Client: What chemical problem does this site pose for a binder?

Consultant: The target, a bacterial HicA family toxin from a type II toxin-antitoxin system, mixes polar and positively charged side chains with exposed leucine, proline and tyrosine. A binder has to cover nonpolar surface while replacing the water around polar groups with suitable partners.

Client: The target sequence is: MSKREKLLSRLQNSLNDVRFEEACKIAEWIDFKRKGGKGSHCTDAHEGENLLLNFQNRNSFIKPYQARQLLEMVEKYGRDQDLPD

The starting nanobody, numbered sequentially rather than by an antibody scheme, is: QVQLQESGGGLVQAGGSLRLSCAVSGSGITILATDWYRQAPGKQRELVASLFDDGGTYYADSVKGRFTITRDNAKNTVYLQMNSLKPEDTAVYYCHAIIARGGDEINPSYYWGQGTQVTVSS

Predicted complex (target, then binder):
């Protein structure tokens, strides 16, 4: 499986189990830029994309709906060359 | 079943103020986040402000310090207070909400209002 396919599978199988720091890193990998947030929040945007990714740190995890939004953006903008092994 | 109704738009002089309202109706819902977007003619729709269920907020740089998003929980109504308005704030403003129905936060639903026009004259 490609790196992108592995990441999509990871997210699809565990929407309740995405860590805050993981989500913020994935957003950066898919070229979302930090636009705001302090402490327990991470707010990122992508040029030309209307969807804002906002992650709230709730006991180390983000909310499932935030993970689903992240999954959608990985599907849209994720590229193997930008992702770690 | 779930409806978002905006109001409060209109014509205002530069430097003026407006307050937009978005009433969210429906039973068995939990509002996870509410947003205001705007779209000027010929432009892409852009995020203006967000209010999250823990009280956190986000503002686009172009409106930070001038706009304030708030919510009245008793009325399920979200407000956008817009101060020091500029002609470049002219747009149709849309309310948007992320809603868990029946407690389903894994597969939320997204709702848009129909939009309210804000026109700022110089």
């Amino acid at each position: 499986m490609s790196k992108r396919e592995k990441l999509l599978s990871r997210l699809q199988n565990s929407l309740n189990d995405v860590r805050f720091e993981e989500a913020c890193k994935i957003a950066e990998w898919i070229d979302f830029k930090r636009k705001g947030g302090k402490g327990s929040h991470c707010t990122d945007a992508h040029e030309g994309e209307n969807l804002l990714l906002n992650f709230q740190n709730r006991n180390s995890f983000i909310k499932p709906y935030q993970a689903r939004q992240l999954l959608e953006m990985v599907e849209k903008y994720g590229r193997d060359q930008d992702l770690p092994d | 079943q779930v409806q978002l109704q905006e109001s409060g738009g209109g014509l205002v002089q530069a430097g003026g103020s407006l307050r937009l309202s978005c009433a969210v109706s429906g039973s068995g819902i939990t509002i996870l986040a509410t947003d205001w977007y705007r779209q000027a003619p010929g432009k892409q729709r852009e995020l203006v402000a967000s209010l999250f269920d823990d009280g956190g907020t986000y503002y686009a740089d172009s409106v930070k310090g001038r706009f304030t998003i708030t919510r009245d929980n008793a009325k399920n109504t979200v407000y956008l207070q817009m101060n020091s308005l500029k002609p470049e704030d002219t747009a149709v403003y849309y309310c948007h909400a992320i809603i868990a129905r029946g407690g389903d936060e894994i597969n939320p639903s997204y709702y848009w209002g129909q939009g309210t026009q804000v026109t700022v004259s110089s």

What kind of evidence do we have?

Consultant: All structures and binding effects here are computed, not measured. Each variant is compared with the parent sequence, meaning the best design so far.

Client: What does A to L at position 33, in CDR1, do?

Consultant: Little change is expected, so the parent stays. Alanine grazes target Y65, and leucine only brushes Y65 and N54. Binder Y37 and F52 gain contacts with target L51 and H41, without evident benefit.

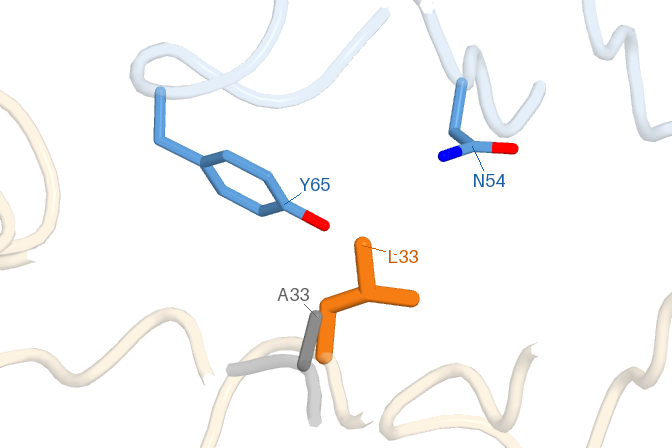
A to L at position 33 near target N54 and Y65, with the old side chain gray, the new one orange and target residues blue. Each close-up shows one of several predicted models, with close polar atoms joined by dashes; the discussion ignores those that don't recur across predictions.

Client: And D to N at position 53, in CDR2?

Consultant: That is expected to hurt. The aspartate hydrogen-bonds to target Q56 and forms a salt bridge with K63, whereas the variant cannot be placed reliably. Asparagine is similar in size but neutral, which suggests that the charge matters.

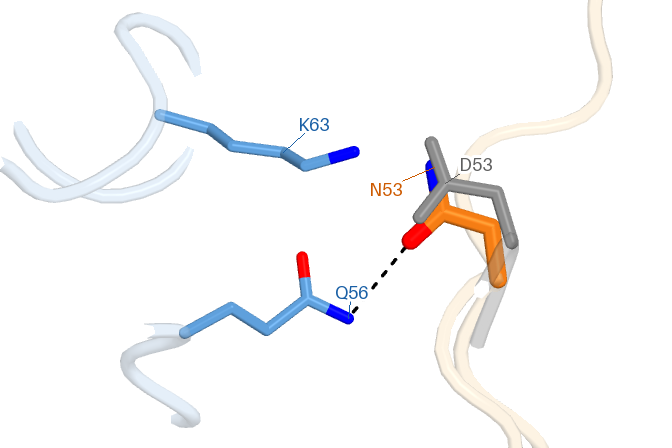
D to N at position 53, with target Q56 and K63.

Client: How about T to P at position 57 with N to Y at position 107?

Consultant: The pair is expected to hurt, and it leaves the binding arrangement uncertain. Binder T57 in CDR2 has no persistent contact, while N107 in CDR3 hydrogen-bonds to target R68. Proline might strain its loop, or tyrosine might fit poorly; the effects cannot be separated.

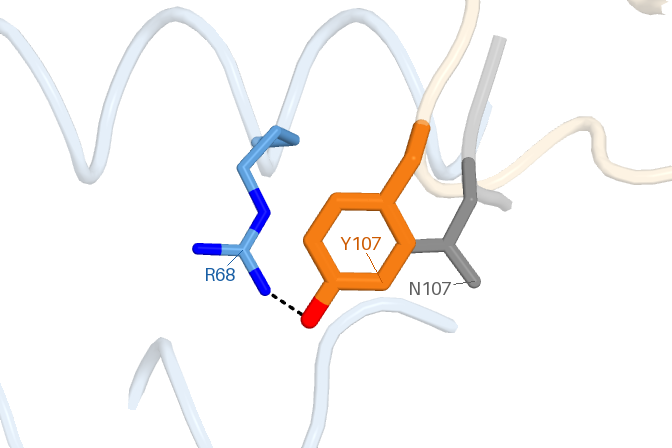
N to Y at position 107, with target R68.

Client: What about Y to F at position 58 with I to V at position 98?

Consultant: Predicted binding holds level, and neither is kept. In CDR2, phenylalanine retains the tyrosine's contacts with target T43 and L52 and adds K35. In CDR3, valine rests against target Y65 as isoleucine does. The lost hydroxyl and methyl groups appear dispensable together.

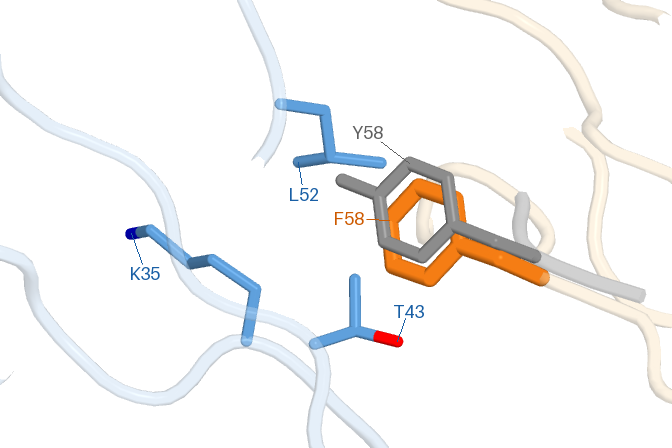
Y to F at position 58, with target K35, T43 and L52.

Client: Does I to L at position 106 matter?

Consultant: It is expected to make little difference. This CDR3 residue trades target N16 for L15, keeping its contact with P64 and its backbone hydrogen bond to R68. Either hydrophobic shape seems to serve.

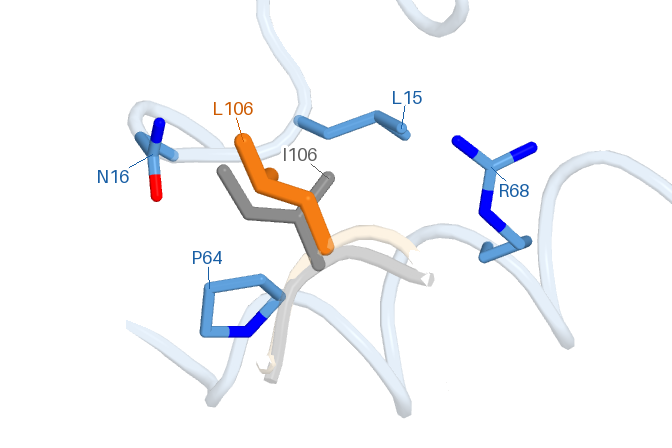
I to L at position 106, with target L15, N16, P64 and R68.

Client: Take E to I at position 105 with I to N at position 106.

Consultant: Together they are expected to hurt. Binder E105 only skims target P64 and Y65, while I106 lies against N16 and P64; with both changed, no dependable arrangement emerges. A polar amide may suit the proline surface poorly, but either mutation could be responsible.

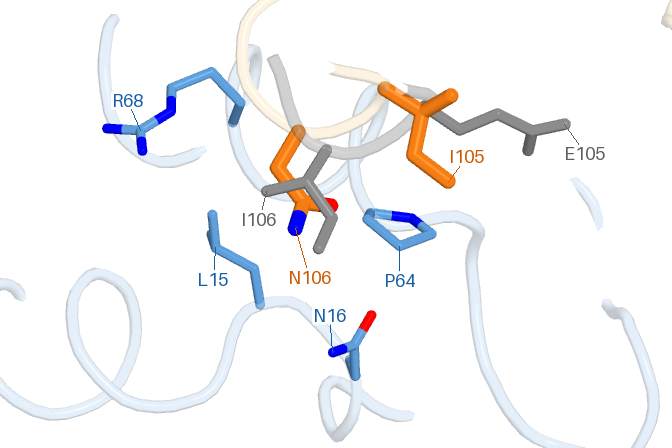
I to N at position 106 and E to I at position 105, with target L15, N16, P64 and R68.

Client: What happens with D to P at position 54, in CDR2?

Consultant: The expected effect is neutral. Proline gives up the aspartate's hydrogen bonds to target H41 and Q56 and merely grazes Q56, while binder F52 gains contact with H41. Those bonds may contribute little, or the new packing may compensate.

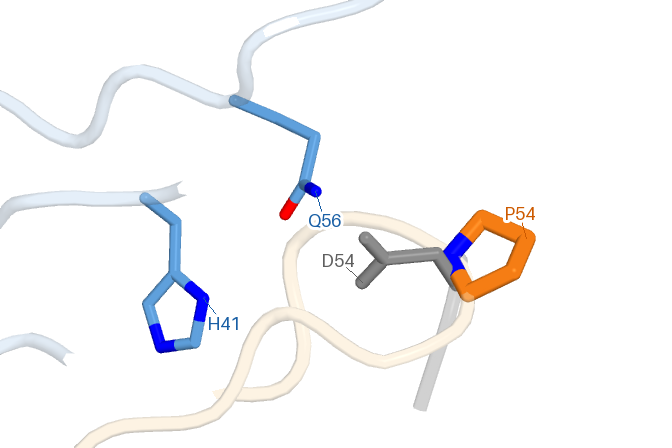
D to P at position 54, with target H41 and Q56.

Client: And D to E at position 54?

Consultant: Again, no real change is expected. The longer glutamate lies against target H41 and Q56 and hydrogen-bonds to target N54 instead, while binder I98 loses contact with Y65. This position looks tolerant, and the parent's aspartate stays.

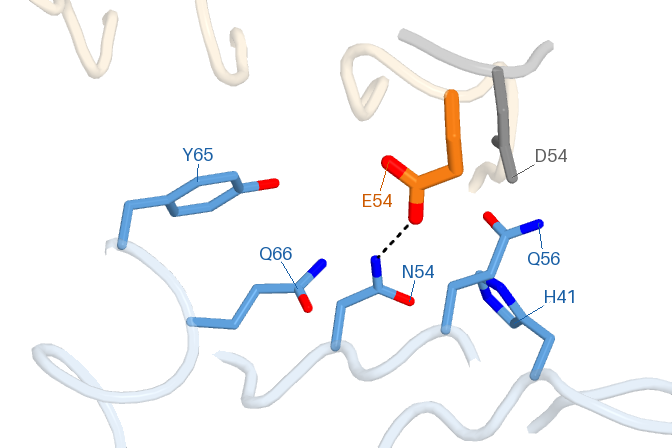
D to E at position 54, with target H41, N54, Q56 and Y65.

Client: What of F to S at position 52, also in CDR2?

Consultant: Serine is expected to hurt. Phenylalanine sits against target N54, and without it the complex is poorly defined. A small polar side chain probably leaves too much space unfilled.

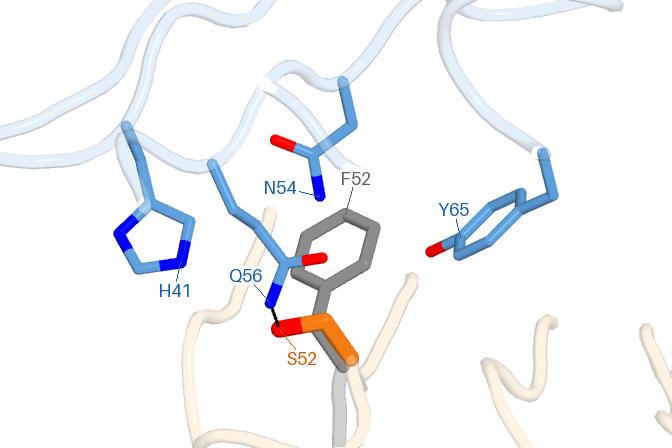
F to S at position 52, with target H41, N54, Q56 and Y65.

Client: How does G to Y at position 56 fare?

Consultant: It is expected to help, and this variant becomes the parent sequence. Glycine hardly reaches target H41. Tyrosine extends from CDR2 to lie against target H41 and N54 and hydrogen-bond to the backbone of G37, plausibly covering surface that glycine leaves open.

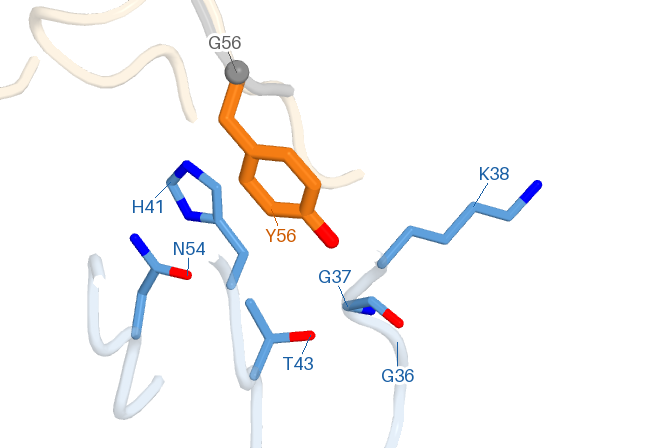
G to Y at position 56, with target G37, H41, T43 and N54.

Client: What about D to H at position 53?

Consultant: This mutation is expected to hurt. Histidine holds no lasting contact, so the links to target Q56 and K63 disappear. Like asparagine, it lacks the negative charge that seems to suit the lysine.

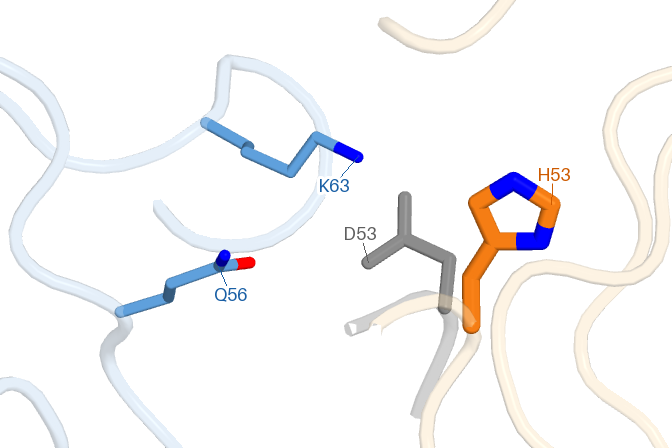
D to H at position 53, with target Q56 and K63.

Client: Consider G to R at position 102 with I to L at position 106.

Consultant: The pair is expected to leave binding much as it is, and is not carried forward. Neither glycine nor arginine at this CDR3 position engages the target steadily. Leucine adds target L15 while keeping P64 and the backbone bond to R68, again without apparent gain.

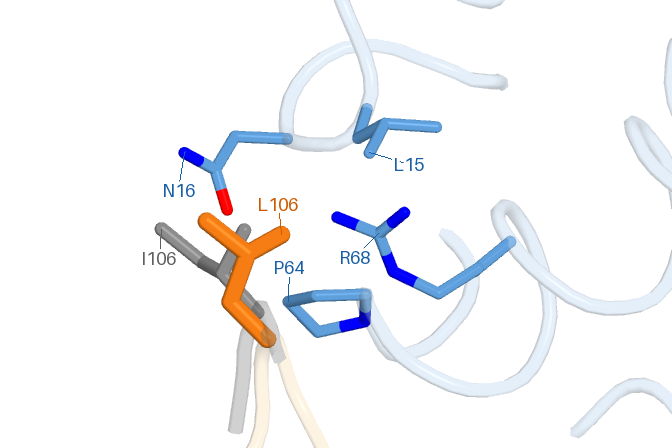
I to L at position 106, with target L15, N16, P64 and R68.

Client: And Y to F at position 56?

Consultant: The prediction is about even, so tyrosine stays. Phenylalanine loses the hydrogen bond to target G37 but lies against G37, H41 and N54. That points to the ring, more than the hydroxyl, as the useful part.

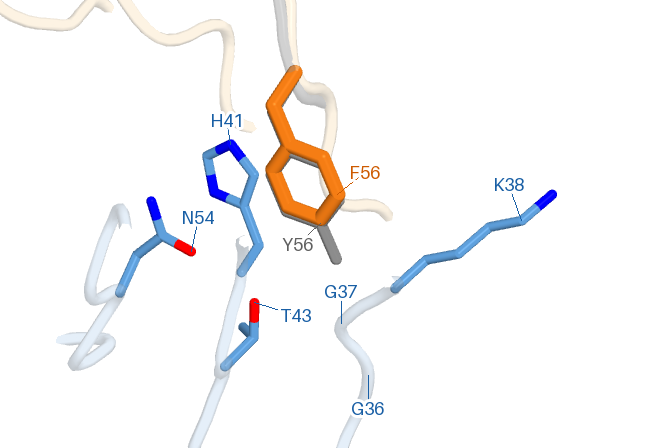
Y to F at position 56, with target G37, H41, T43 and N54.

Client: What does N to H at position 107 do?

Consultant: It is expected neither to help nor to hurt. Histidine leans against target R68 where asparagine hydrogen-bonds to it, so that particular bond seems replaceable. The parent is unchanged.

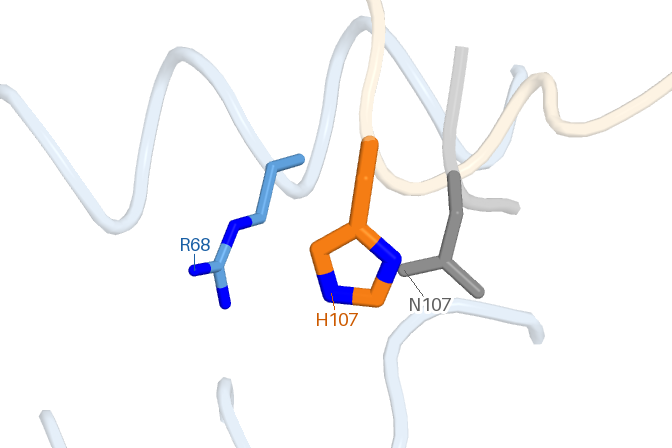
N to H at position 107, with target R68.

Client: How about F to L at position 52?

Consultant: Leucine is expected to help and joins the parent sequence. It keeps the contact with target N54 and adds Q56. Still hydrophobic but smaller and more flexible than the ring, it may settle better against those side chains.

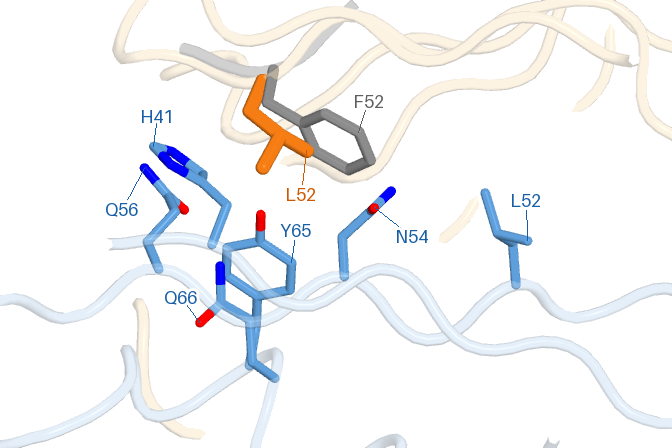
F to L at position 52, with target H41, N54, Q56 and Y65.

Client: And A to Y at position 33?

Consultant: That one is expected to hurt. Where alanine just brushes target Y65, tyrosine presses against it and hydrogen-bonds to target N54. These added contacts do not explain the loss; perhaps the ring crowds a space that tolerated leucine in the earlier parent.

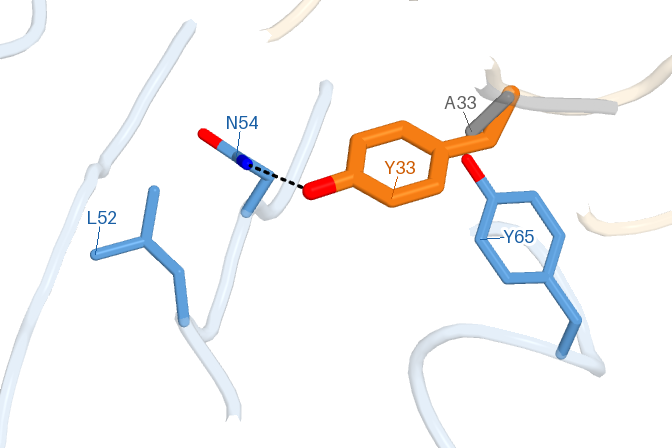
A to Y at position 33, with target L52, N54 and Y65.

Client: What about S to R at position 50 with Y to F at position 58?

Consultant: The combination is expected to help, and both enter the parent sequence. Serine, in CDR2, scarcely reaches target L52 and N54. Arginine lies along that leucine and hydrogen-bonds to its backbone and to N54, using both its carbon chain and its polar tip. Binder F58 keeps the tyrosine's contacts with target K35, T43 and L52. The new bonds make arginine the likelier contributor, but no variant isolates it.

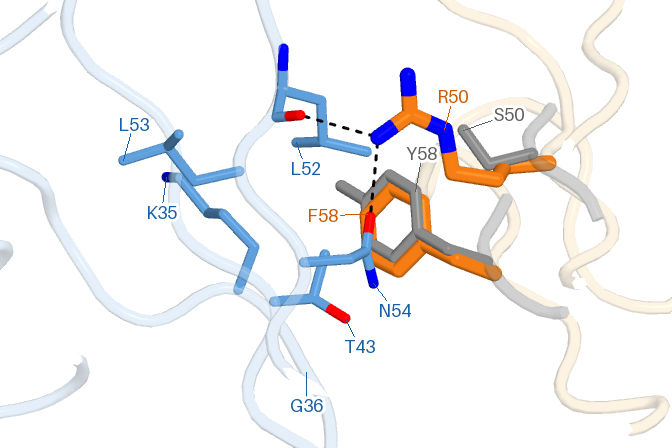
S to R at position 50 and Y to F at position 58, with target K35, T43, L52 and N54.

Client: What follows from L to I at position 52?

Consultant: Isoleucine is expected to hurt. Both isomers touch target N54 and Q56, so the contacts offer no explanation. Branching next to the backbone may fit less well here.

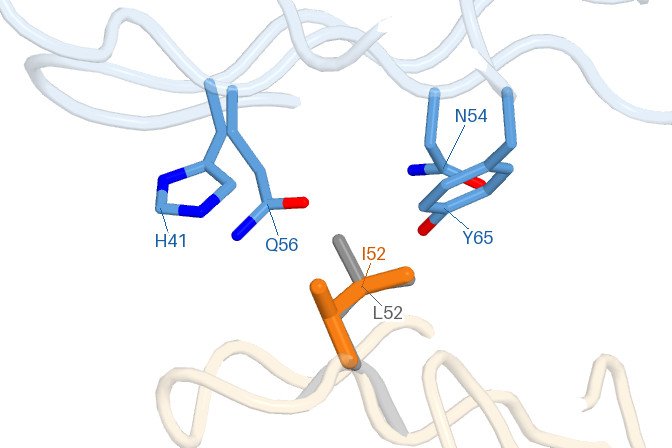
L to I at position 52, with target H41, N54, Q56 and Y65.

Client: And Y to N at position 56?

Consultant: It is expected to hurt badly. In this parent, tyrosine covers target G37 and H41 and hydrogen-bonds to T43 and the G37 backbone; asparagine retains only H41. Binder D54 also loses its bond to H41 and F58 its contact with K35, although binder L52 gains H41. The ring may therefore support its neighbours too.

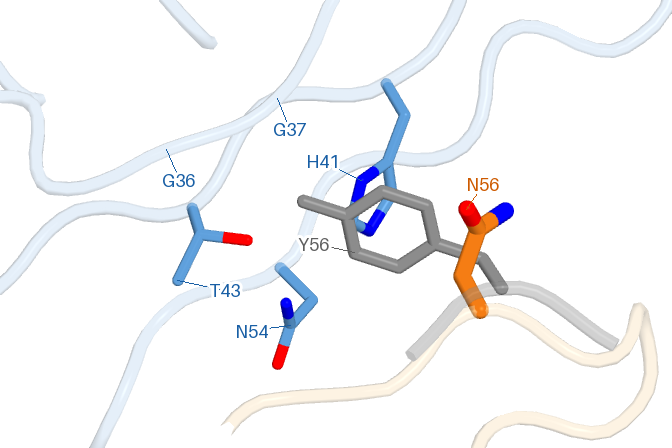
Y to N at position 56, with target G37, H41, T43 and N54.

Client: Which design comes out best overall?

Consultant: The one with S to R at position 50, F to L at position 52, G to Y at position 56 and Y to F at position 58, all in CDR2. It is predicted to bind far better than the start, with moderate confidence in the interface.

Its sequence is: QVQLQESGGGLVQAGGSLRLSCAVSGSGITILATDWYRQAPGKQRELVARLLDDGYTFYADSVKGRFTITRDNAKNTVYLQMNSLKPEDTAVYYCHAIIARGGDEINPSYYWGQGTQVTVSS

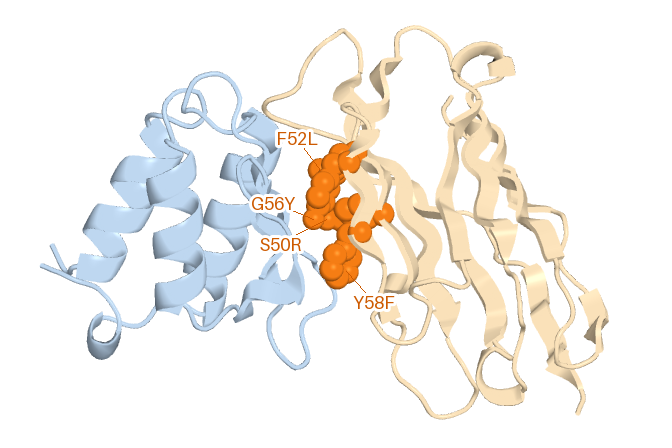
The final complex, with the target pale blue, the binder pale orange and side chains that differ from the start as orange spheres.

Client: So what does this target want from a binder?

Consultant: The predictions favor a CDR2 that combines fitted packing with a well-placed charge: aspartate at binder position 53 for target K63 and Q56, leucine at 52 against target N54 and Q56, and an aromatic ring at 56 over G37 and H41. Arginine at 50 and phenylalanine at 58 are favored as a pair around target L52, which framework L47 also touches.

On the helical side, binder L32, I98 and P108 cover target Y65, and isoleucine or leucine at 106 meets P64. The backbone of binder E105 bonds to Y65, N107 to R68 and Y110 to Q69. Binder positions 54 and 107 allow some variation.

The predictions argue against removing the charge at 53, serine or isoleucine at 52, glycine or asparagine at 56, and tyrosine at 33. They also disfavor proline at 57 with tyrosine at 107, and isoleucine at 105 with asparagine at 106.